# Substitutions in a nanobody against hydroxypyruvate isomerase

The target is a bacterial hydroxypyruvate isomerase.

Target sequence: MTGKLKPSVCIDAVFGDLSVTDAVKRVHDTGIDAFEFWGWWDKDLAEIKRARDDHNMAISACCTKFVSLVDPAVRSDYLNGLEESIAAAKDLDCHTLISQVGDFRKGVPRAEQHDALVDGLTAAAALLEGTDITLVIEPLNELVDHAGYYLIHSDEAFQIVDKVNSPNVRVVFDIYHQQISEGHLIERITSGIDRIGHFHAAGNPGRHELDRGEIHYPSVFAAIAETNYQGYVGLEYWPVEPAEVGLNRIKTWFE

Starting nanobody, numbered sequentially: QVQLQESGGGLVQPGGSLRLSCAASGSISGIIRMGWYRQTPGNQRELVATISPEDYETYADSLKGRFTISRENAENTVYLQMNSLKPEDTAIYYCKYTEMSHFDYAEHYWGQGTQVTVSS

A model of the two together, with the target as the first chain:
């Protein structure tokens, strides 16, 4: 039997116009048992915990503070932000922290920036050692959304986490971004699955509901479900219909 | 830096119409959504309508059929046509633009609001 996938709703995207309290209730009412969000620092953590507990929800992920990792000059700021984010994640009973890596540094050889990422993530891994928290780095697309971002391709992300060689450092594979950047989704996911700690999903074009556009999500999800992946799939999109309608339409893909 | 300027509010009789507009200035790239929200005294802001760059429209259920959102592609302007106005539509109406930030994170820009008053 194909394994079940665990959906999570990014409330900052799907319900971004609502309070945390109202957004989490809406996620619960669709029958999805997990939510995630971007910044913990711009939210009331007590409100988040009450909403989680009132609806018996899991918090699947949130972000580290946004500091560049490709720039050694601000590595200490990144690591300080990570310590704060680890404390917040522990307080929230959240086991995944999503990290972006920063912009390509013009005039610096790419290999030097790759090495800076490995070094910075090695230091990050030391801070995470002994915790049950996974830091996941996120490749993003530069064609549509994130011009100038350093980490674009999944194979470089996989190489970086292999070099870091820590169970606490993995990749978030955002299927929307990687479809734009490189395609070949099922092969990349299945061959790299041991390096993936989280997924994000949205339709392309437009970053709307998953059953809109060119990505055949039922096939992608079936392939993930055939692996040993035990993590979440985060729904991170901009609804063009009432959000519950779109969520209800696709939630059976995770059963 | 994005700045939003609303116009078109004012006093209107019940059953009347108003057209709000919101012009965005500054460097705008990566627009995700544009919309209108309203706030009555003592209450939180509530959604009125949104429109995407692909012209997908959403409306608050109670307002569907009376209010229409639209936009002007070349001028970064969004409009709200309000018909069959009722006293309960009296509120401050806010324009909102949502932009994808550099960090795969939404940034929200709000206008200062424009008063709509429907006399009883």
């Amino acid at each position: 039997m194909t394994g079940k996938l665990k959906p999570s709703v990014c409330i900052d995207a799907v319900f971004g116009d609502l309070s945390v309290t109202d957004a989490v209730k809406r996620v619960h009412d669709t029958g999805i048992d997990a939510f995630e969000f971007w910044g913990w620092w711009d939210k009331d953590l007590a409100e988040i915990k009450r909403a989680r507990d009132d609806h018996n929800m899991a918090i699947s992920a949130c972000c580290t503070k946004f500091v560049s990792l490709v720039d050694p000059a601000v590595r200490s700021d990144y690591l300080n932000g990570l310590e704060e984010s680890i404390a917040a994640a522990k307080d929230l009973d959240c086991h995944t922290l999503i990290s972006q890596v920063g912009d390509f540094r013009k005039g610096v050889p790419r290999a030097e920036q790759h090495d800076a990422l490995v070094d910075g993530l090695t230091a990050a891994a030391a801070l995470l050692e002994g915790t049950d928290i996974t830091l996941v780095i996120e490749p993003l697309n530069e064609l549509v959304d994130h011009a100038g971002y350093y980490l674009i391709h999944s194979d470089e992300a996989f190489q970086i986490v292999d070099k870091v060689n820590s169970p606490n450092v993995r990749v978030v594979f955002d299927i929307y971004h990687q479809q734009i950047s490189e395609g070949h989704l099922i092969e990349r996911i299945t061959s790299g699955i041991d390096r993936i700690g989280h997924f994000h999903a949205a339709g392309n074009p437009g970053r709307h509901e998953l059953d809109r556009g060119e990505i055949h999500y039922p096939s992608v999800f079936a392939a993930i479900a055939e692996t040993n992946y035990q993590g979440y799939v985060g729904l991170e999109y901009w609804p063009v219909e009432p959000a519950e309608v779109g969520l209800n339409r696709i939630k059976t893909w995770f059963e | 830096q994005v700045q939003l300027q609303e116009s078109g509010g004012g006093l209107v009789q019940p059953g009347g119409s108003l057209r709000l507009s919101c012009a965005a200035s500054g460097s705008i790239s990566g627009i995700i959504r544009m919309g209108w929200y309203r706030q009555t005294p003592g209450n939180q802001r509530e959604l009125v309508a949104t429109i995407s760059p692909e012209d997908y429209e959403t409306y608050a259920d109670s307002l569907k059929g009376r209010f229409t959102i639209s936009r002007e592609n070349a001028e970064n302007t969004v409009y709200l046509q309000m018909n069959s106005l009722k006293p309960e539509d009296t509120a401050i109406y806010y324009c909102k633009y949502t932009e994808m930030s550099h960090f795969d994170y939404a940034e929200h820009y709000w206008g200062q609001g424009t008063q709509v008053t429907v006399s009883s």

All structures and binding outcomes here were computed, not measured.

## 1. Positions 104 and 106

With glycine in place of Asp104 and serine in place of Ala106, both in CDR3, predicted binding was far weaker. Asp104 had formed a salt bridge with target Arg207 and hydrogen bonds with His146 and His177, while Ala106 lay against target Trp38. The mutant could not be placed reliably, and either loss might have been responsible. The starting design remained the reference.

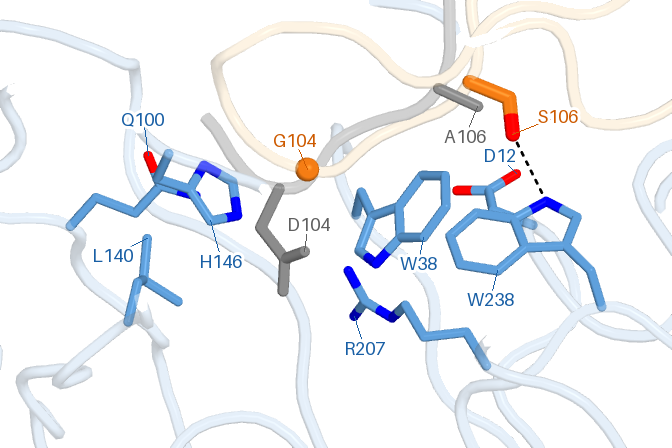
Glycine at 104 and serine at 106 near target Trp38, His146 and Arg207, with old side chains gray, new ones orange and target residues blue. The close-ups each come from a single predicted structure, whose polar contacts are dashed; a bond that most other predictions lack is treated as absent in the text.

## 2. Positions 56, 58 and 102

Valine in place of Tyr56, arginine in place of Thr58 and arginine in place of His102 were together favored by the calculation. In CDR2, Val56 gave up a hydrogen bond to target Arg212 but touched Val240 and Glu241. Arg58 formed a salt bridge with target Asp17, despite lying near the like-charged Arg26. In CDR3, Arg102 turned a hydrogen bond with target Asp103 into a salt bridge.

Both arginines found acidic partners, a plausible source of the gain, although binder Arg33 lost its own bridge to Asp17. This mutant became the reference.

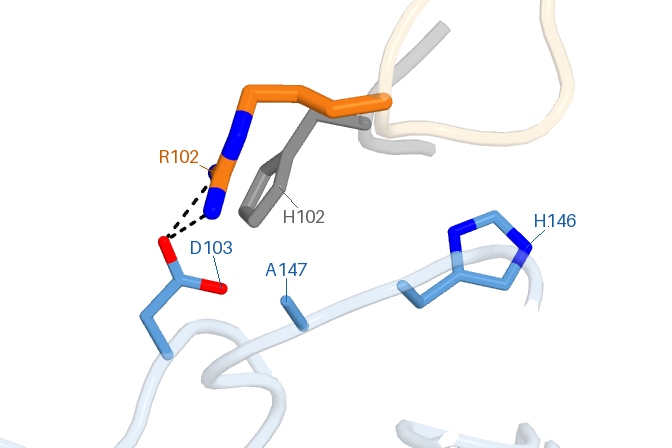
Arginine in place of His102, with target Asp103, His146 and Ala147.

## 3. Position 33

Phenylalanine in place of CDR1 Arg33 was strongly disfavored by the calculation. Arginine had lain along target Gly16 and Asp17, hydrogen bonding to the Ala13 backbone, which a phenyl ring cannot do. The nanobody shifted, bringing the ring against target His208, Trp238 and Val240 and separating binder Thr50 from Asp17. The reference kept arginine.

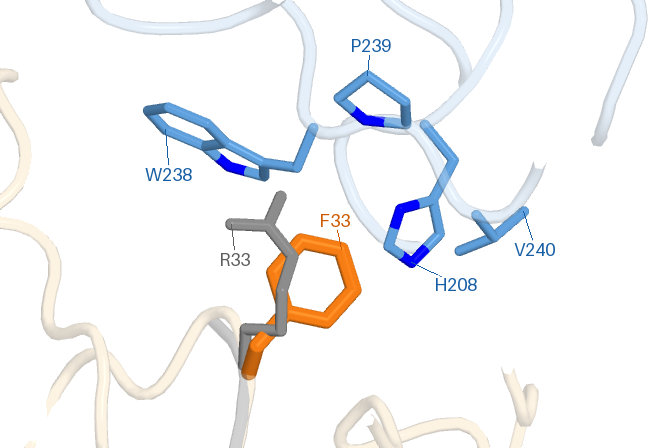
Phenylalanine in place of Arg33 near target His208, Trp238 and Val240, with the old binder laid onto the new pose.

## 4. Positions 32 and 103

Predicted binding was essentially unchanged with valine in place of Ile32 and asparagine in place of Phe103. In CDR1, valine preserved the contact with target Trp238. In CDR3, asparagine lost the contact with target Phe66 but kept the backbone hydrogen bond to Gln100, which needs no particular side chain. Neither substitution was carried forward.

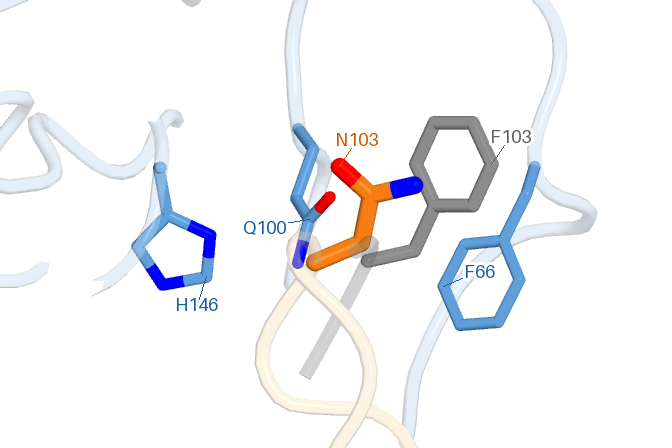
Asparagine in place of Phe103, with target Phe66, Gln100 and His146.

## 5. Positions 33, 58 and 105

The calculation heavily disfavored lysine in place of Arg33, tyrosine in place of Arg58 and alanine in place of Tyr105. Position 58 could no longer form a salt bridge with target Asp17. Alanine also removed a CDR3 ring that had touched target Trp38, Trp41 and Phe66 and hydrogen bonded to Trp41 and Asp42. No dependable complex emerged to help apportion the loss, and the reference stood.

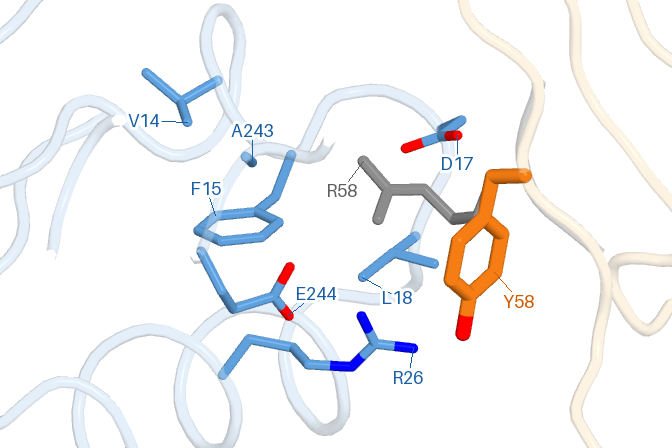
Tyrosine in place of Arg58 near target Asp17, Leu18 and Arg26, with the mutant laid onto the earlier design's pose.

## 6. Positions 33 and 106

Phenylalanine in place of Arg33, together with leucine in place of Ala106, made predicted binding stronger. This time Phe33 stayed against target Gly16 and Asp17. Leucine kept alanine's contact with target Trp38 and also reached Asp12, while binder Asp104 left His146 and His177 and touched Trp38.

Only the leucine separated this mutant from mutant 3, so its larger nonpolar surface may have steadied a pose that accommodated Phe33. Leucine was not tested alongside Arg33. Both substitutions entered the reference.

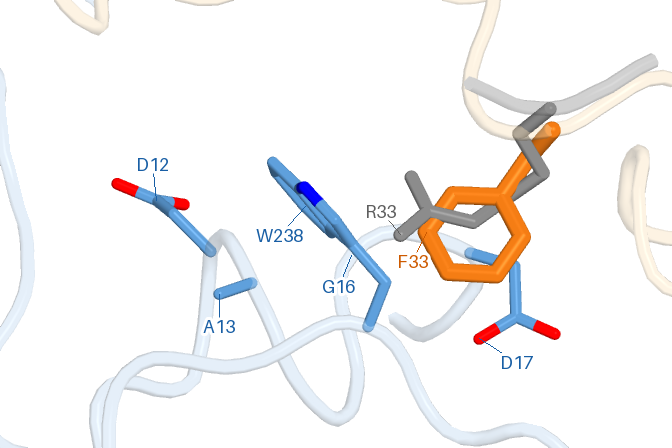
Phenylalanine in place of Arg33, with target Gly16, Asp17 and Trp238.

## 7. Positions 50, 104 and 106

Tyrosine in place of Thr50, isoleucine in place of Asp104 and asparagine in place of Leu106 gave much weaker predicted binding. Thr50, in CDR2, had hydrogen bonded to target Asp17, and the other two had rested against Trp38. Isoleucine removed a negative charge near target Glu138 and Glu236, but any relief did not rescue the combination, whose placement was uncertain. The reference was retained.

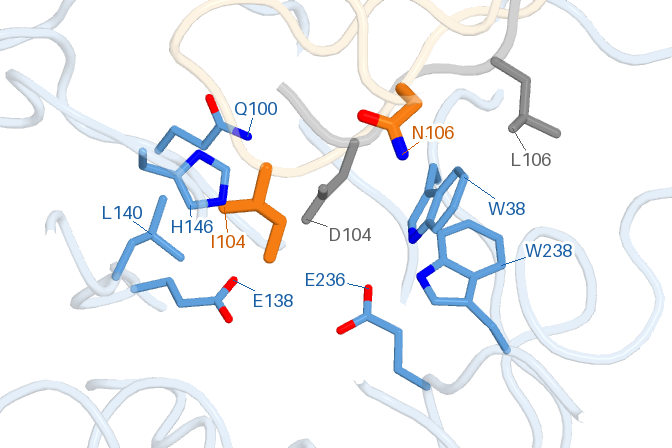
Isoleucine at 104 and asparagine at 106, with target Trp38, Glu138 and Glu236.

## 8. Positions 50 and 103

Lysine in place of Thr50 and tyrosine in place of Phe103 were sharply disfavored by the calculation. Lysine might have been expected to pair with target Asp17, but the pose moved and it hydrogen bonded to the backbone of Pro239 and Val240. Binder Phe33 left Asp17, framework Tyr37 lost its bond to that residue's backbone, and Tyr103 only grazed target Phe66. A long side chain may fit poorly at 50, though the tyrosine could also have contributed. Both were dropped.

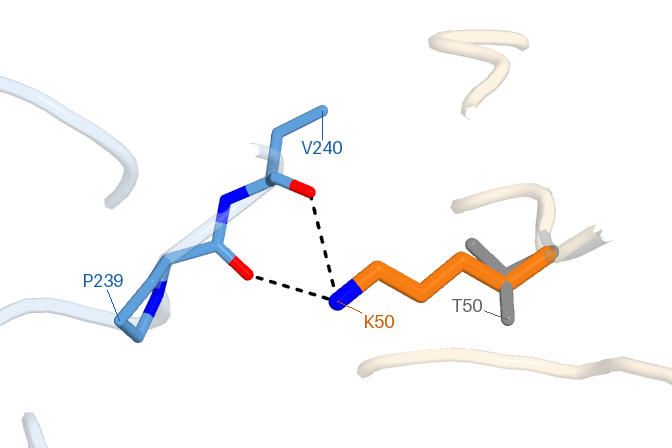
Lysine in place of Thr50 near target Pro239 and Val240, with the old binder laid onto the new pose.

## 9. Position 102

Predicted binding became far weaker with isoleucine in place of Arg102. Arginine had formed a salt bridge with target Asp103 and a hydrogen bond to the Ala147 backbone. Isoleucine could supply neither and merely brushed His146, while binder Asp104 lost contact with Trp38. This lone substitution suggested that the site rewards a long, positively charged donor. Arg102 stayed.

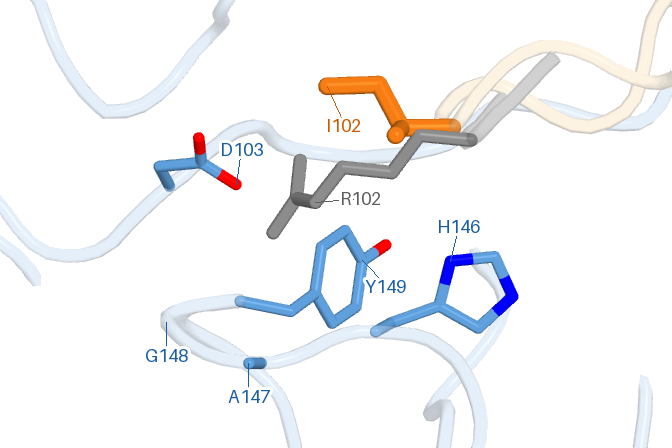
Isoleucine in place of Arg102, with target Asp103, His146 and Ala147.

## 10. Position 106

Glutamate in place of Leu106 weakened predicted binding severely. Leucine had sat against target Asp12 and Trp38, so glutamate would probably have put like charges together while covering the indole less well. That remained an inference, since the mutant had no trustworthy pose. The reference kept leucine.

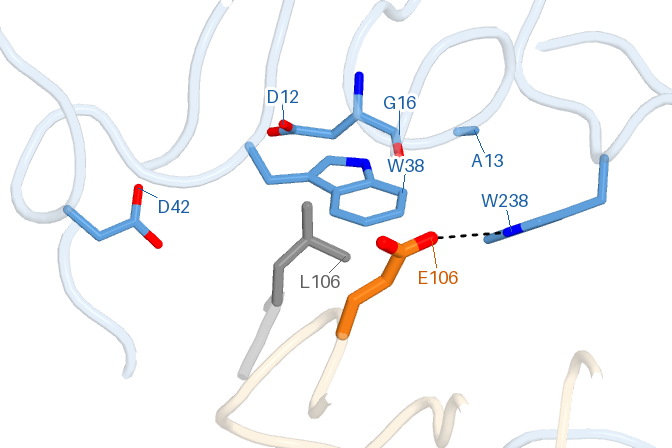
Glutamate in place of Leu106, with target Asp12, Trp38 and Asp42.

## 11. Positions 52, 58 and 104

Proline in place of Ser52, threonine in place of Arg58 and threonine in place of Asp104 were strongly disfavored by the calculation. Ser52 had made little contact with target Pro239, but proline could have distorted CDR2. Arg58 had touched target Phe15 and Leu18 and paired with Asp17, and Asp104 had lain against Trp38. With no reliable model, these possible causes could not be separated. The reference was unchanged.

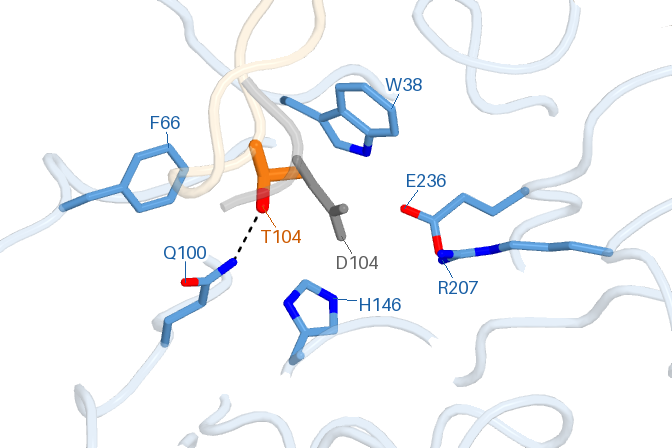
Threonine in place of Asp104, with target Trp38, His146 and Glu236.

## 12. Position 32

Valine in place of Ile32 gave stronger predicted binding. Both residues touched target Trp238, but now the neighboring binder Phe33 reached it too. Removing a methyl group may have let CDR1 settle closer. Mutant 4 had shown no gain, but it carried Asn103 and lacked Phe33 and Leu106. Val32 joined the reference.

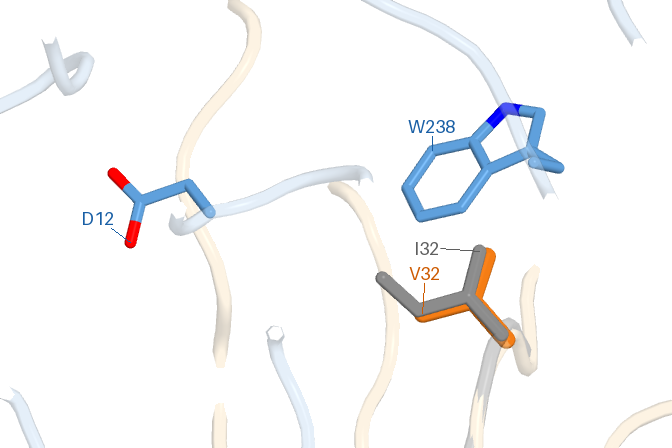
Valine in place of Ile32, with target Asp12 and Trp238.

## 13. Positions 52 and 106

With aspartate in place of Ser52 and asparagine in place of Leu106, predicted binding was much weaker. Aspartate added charge where serine had skimmed target Pro239, and asparagine put a polar amide where leucine had met Asp12 and Trp38. The pose was unresolved. The result fitted a nonpolar preference at 106 without isolating it, and neither substitution was kept.

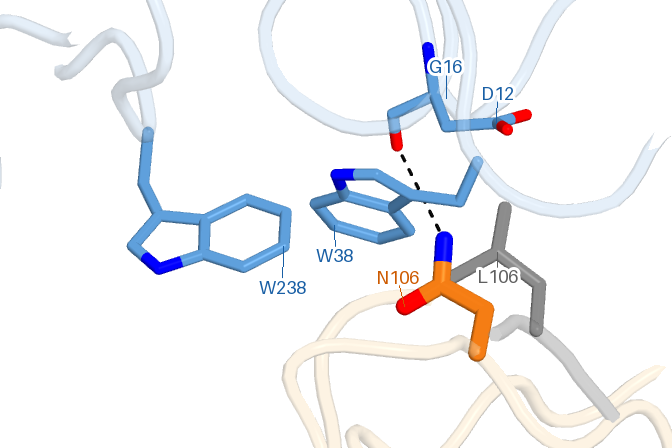
Asparagine in place of Leu106, with target Asp12, Trp38 and Trp238.

## 14. Position 105

Isoleucine in place of Tyr105 was neither favored nor disfavored by the calculation. In this reference, tyrosine's contact was with target Phe66. Isoleucine preserved it and added Trp41, suggesting that nonpolar bulk sufficed without a ring or hydroxyl. The reference kept tyrosine.

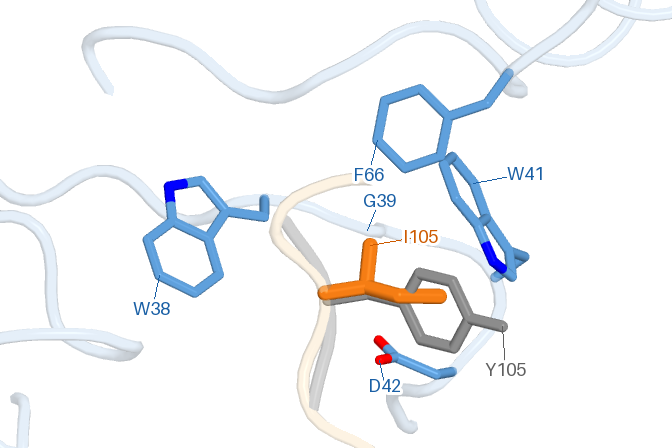
Isoleucine in place of Tyr105, with target Trp38, Trp41 and Phe66.

## What the predictions favor on this target

Mutant 12 was the best overall, with a confidently modelled interface and far stronger predicted binding than the start.

Final sequence: QVQLQESGGGLVQPGGSLRLSCAASGSISGIVFMGWYRQTPGNQRELVATISPEDVERYADSLKGRFTISRENAENTVYLQMNSLKPEDTAIYYCKYTEMSRFDYLEHYWGQGTQVTVSS

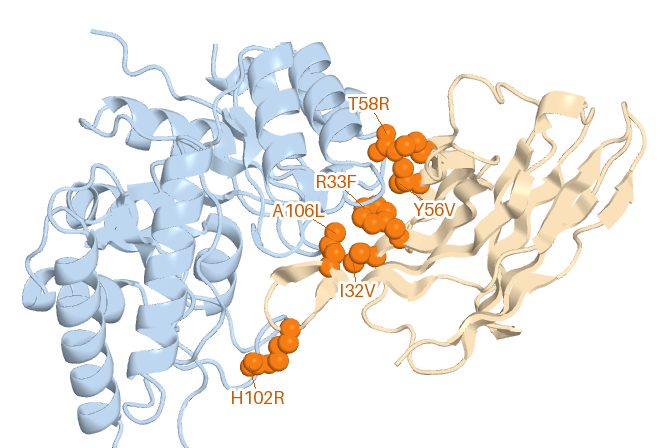
The final complex, with the target pale blue, the binder pale orange and side chains that differ from the start as orange spheres.

The predictions favored arginine at binder position 102, facing target Asp103. Target Asp17 anchored another polar cluster, with binder Arg58, Thr50 and Tyr37, although their separate contributions were never isolated.

Around the target's aromatic residues, nonpolar side chains were favored: leucine at 106 against Trp38, and valine at 32 beside Phe33 against Trp238. Binder Met100 touched both tryptophans but was never varied. Near target Phe66 there was more latitude, with tyrosine or isoleucine serving at 105 and asparagine tolerated at 103 in one combination.

The clearest things to avoid were glutamate at 106, isoleucine at 102, and Phe33 with only alanine at 106. Replacing Thr50, Ser52, Arg58 or Asp104 was also disfavored, but always alongside other substitutions, so those warnings are less certain.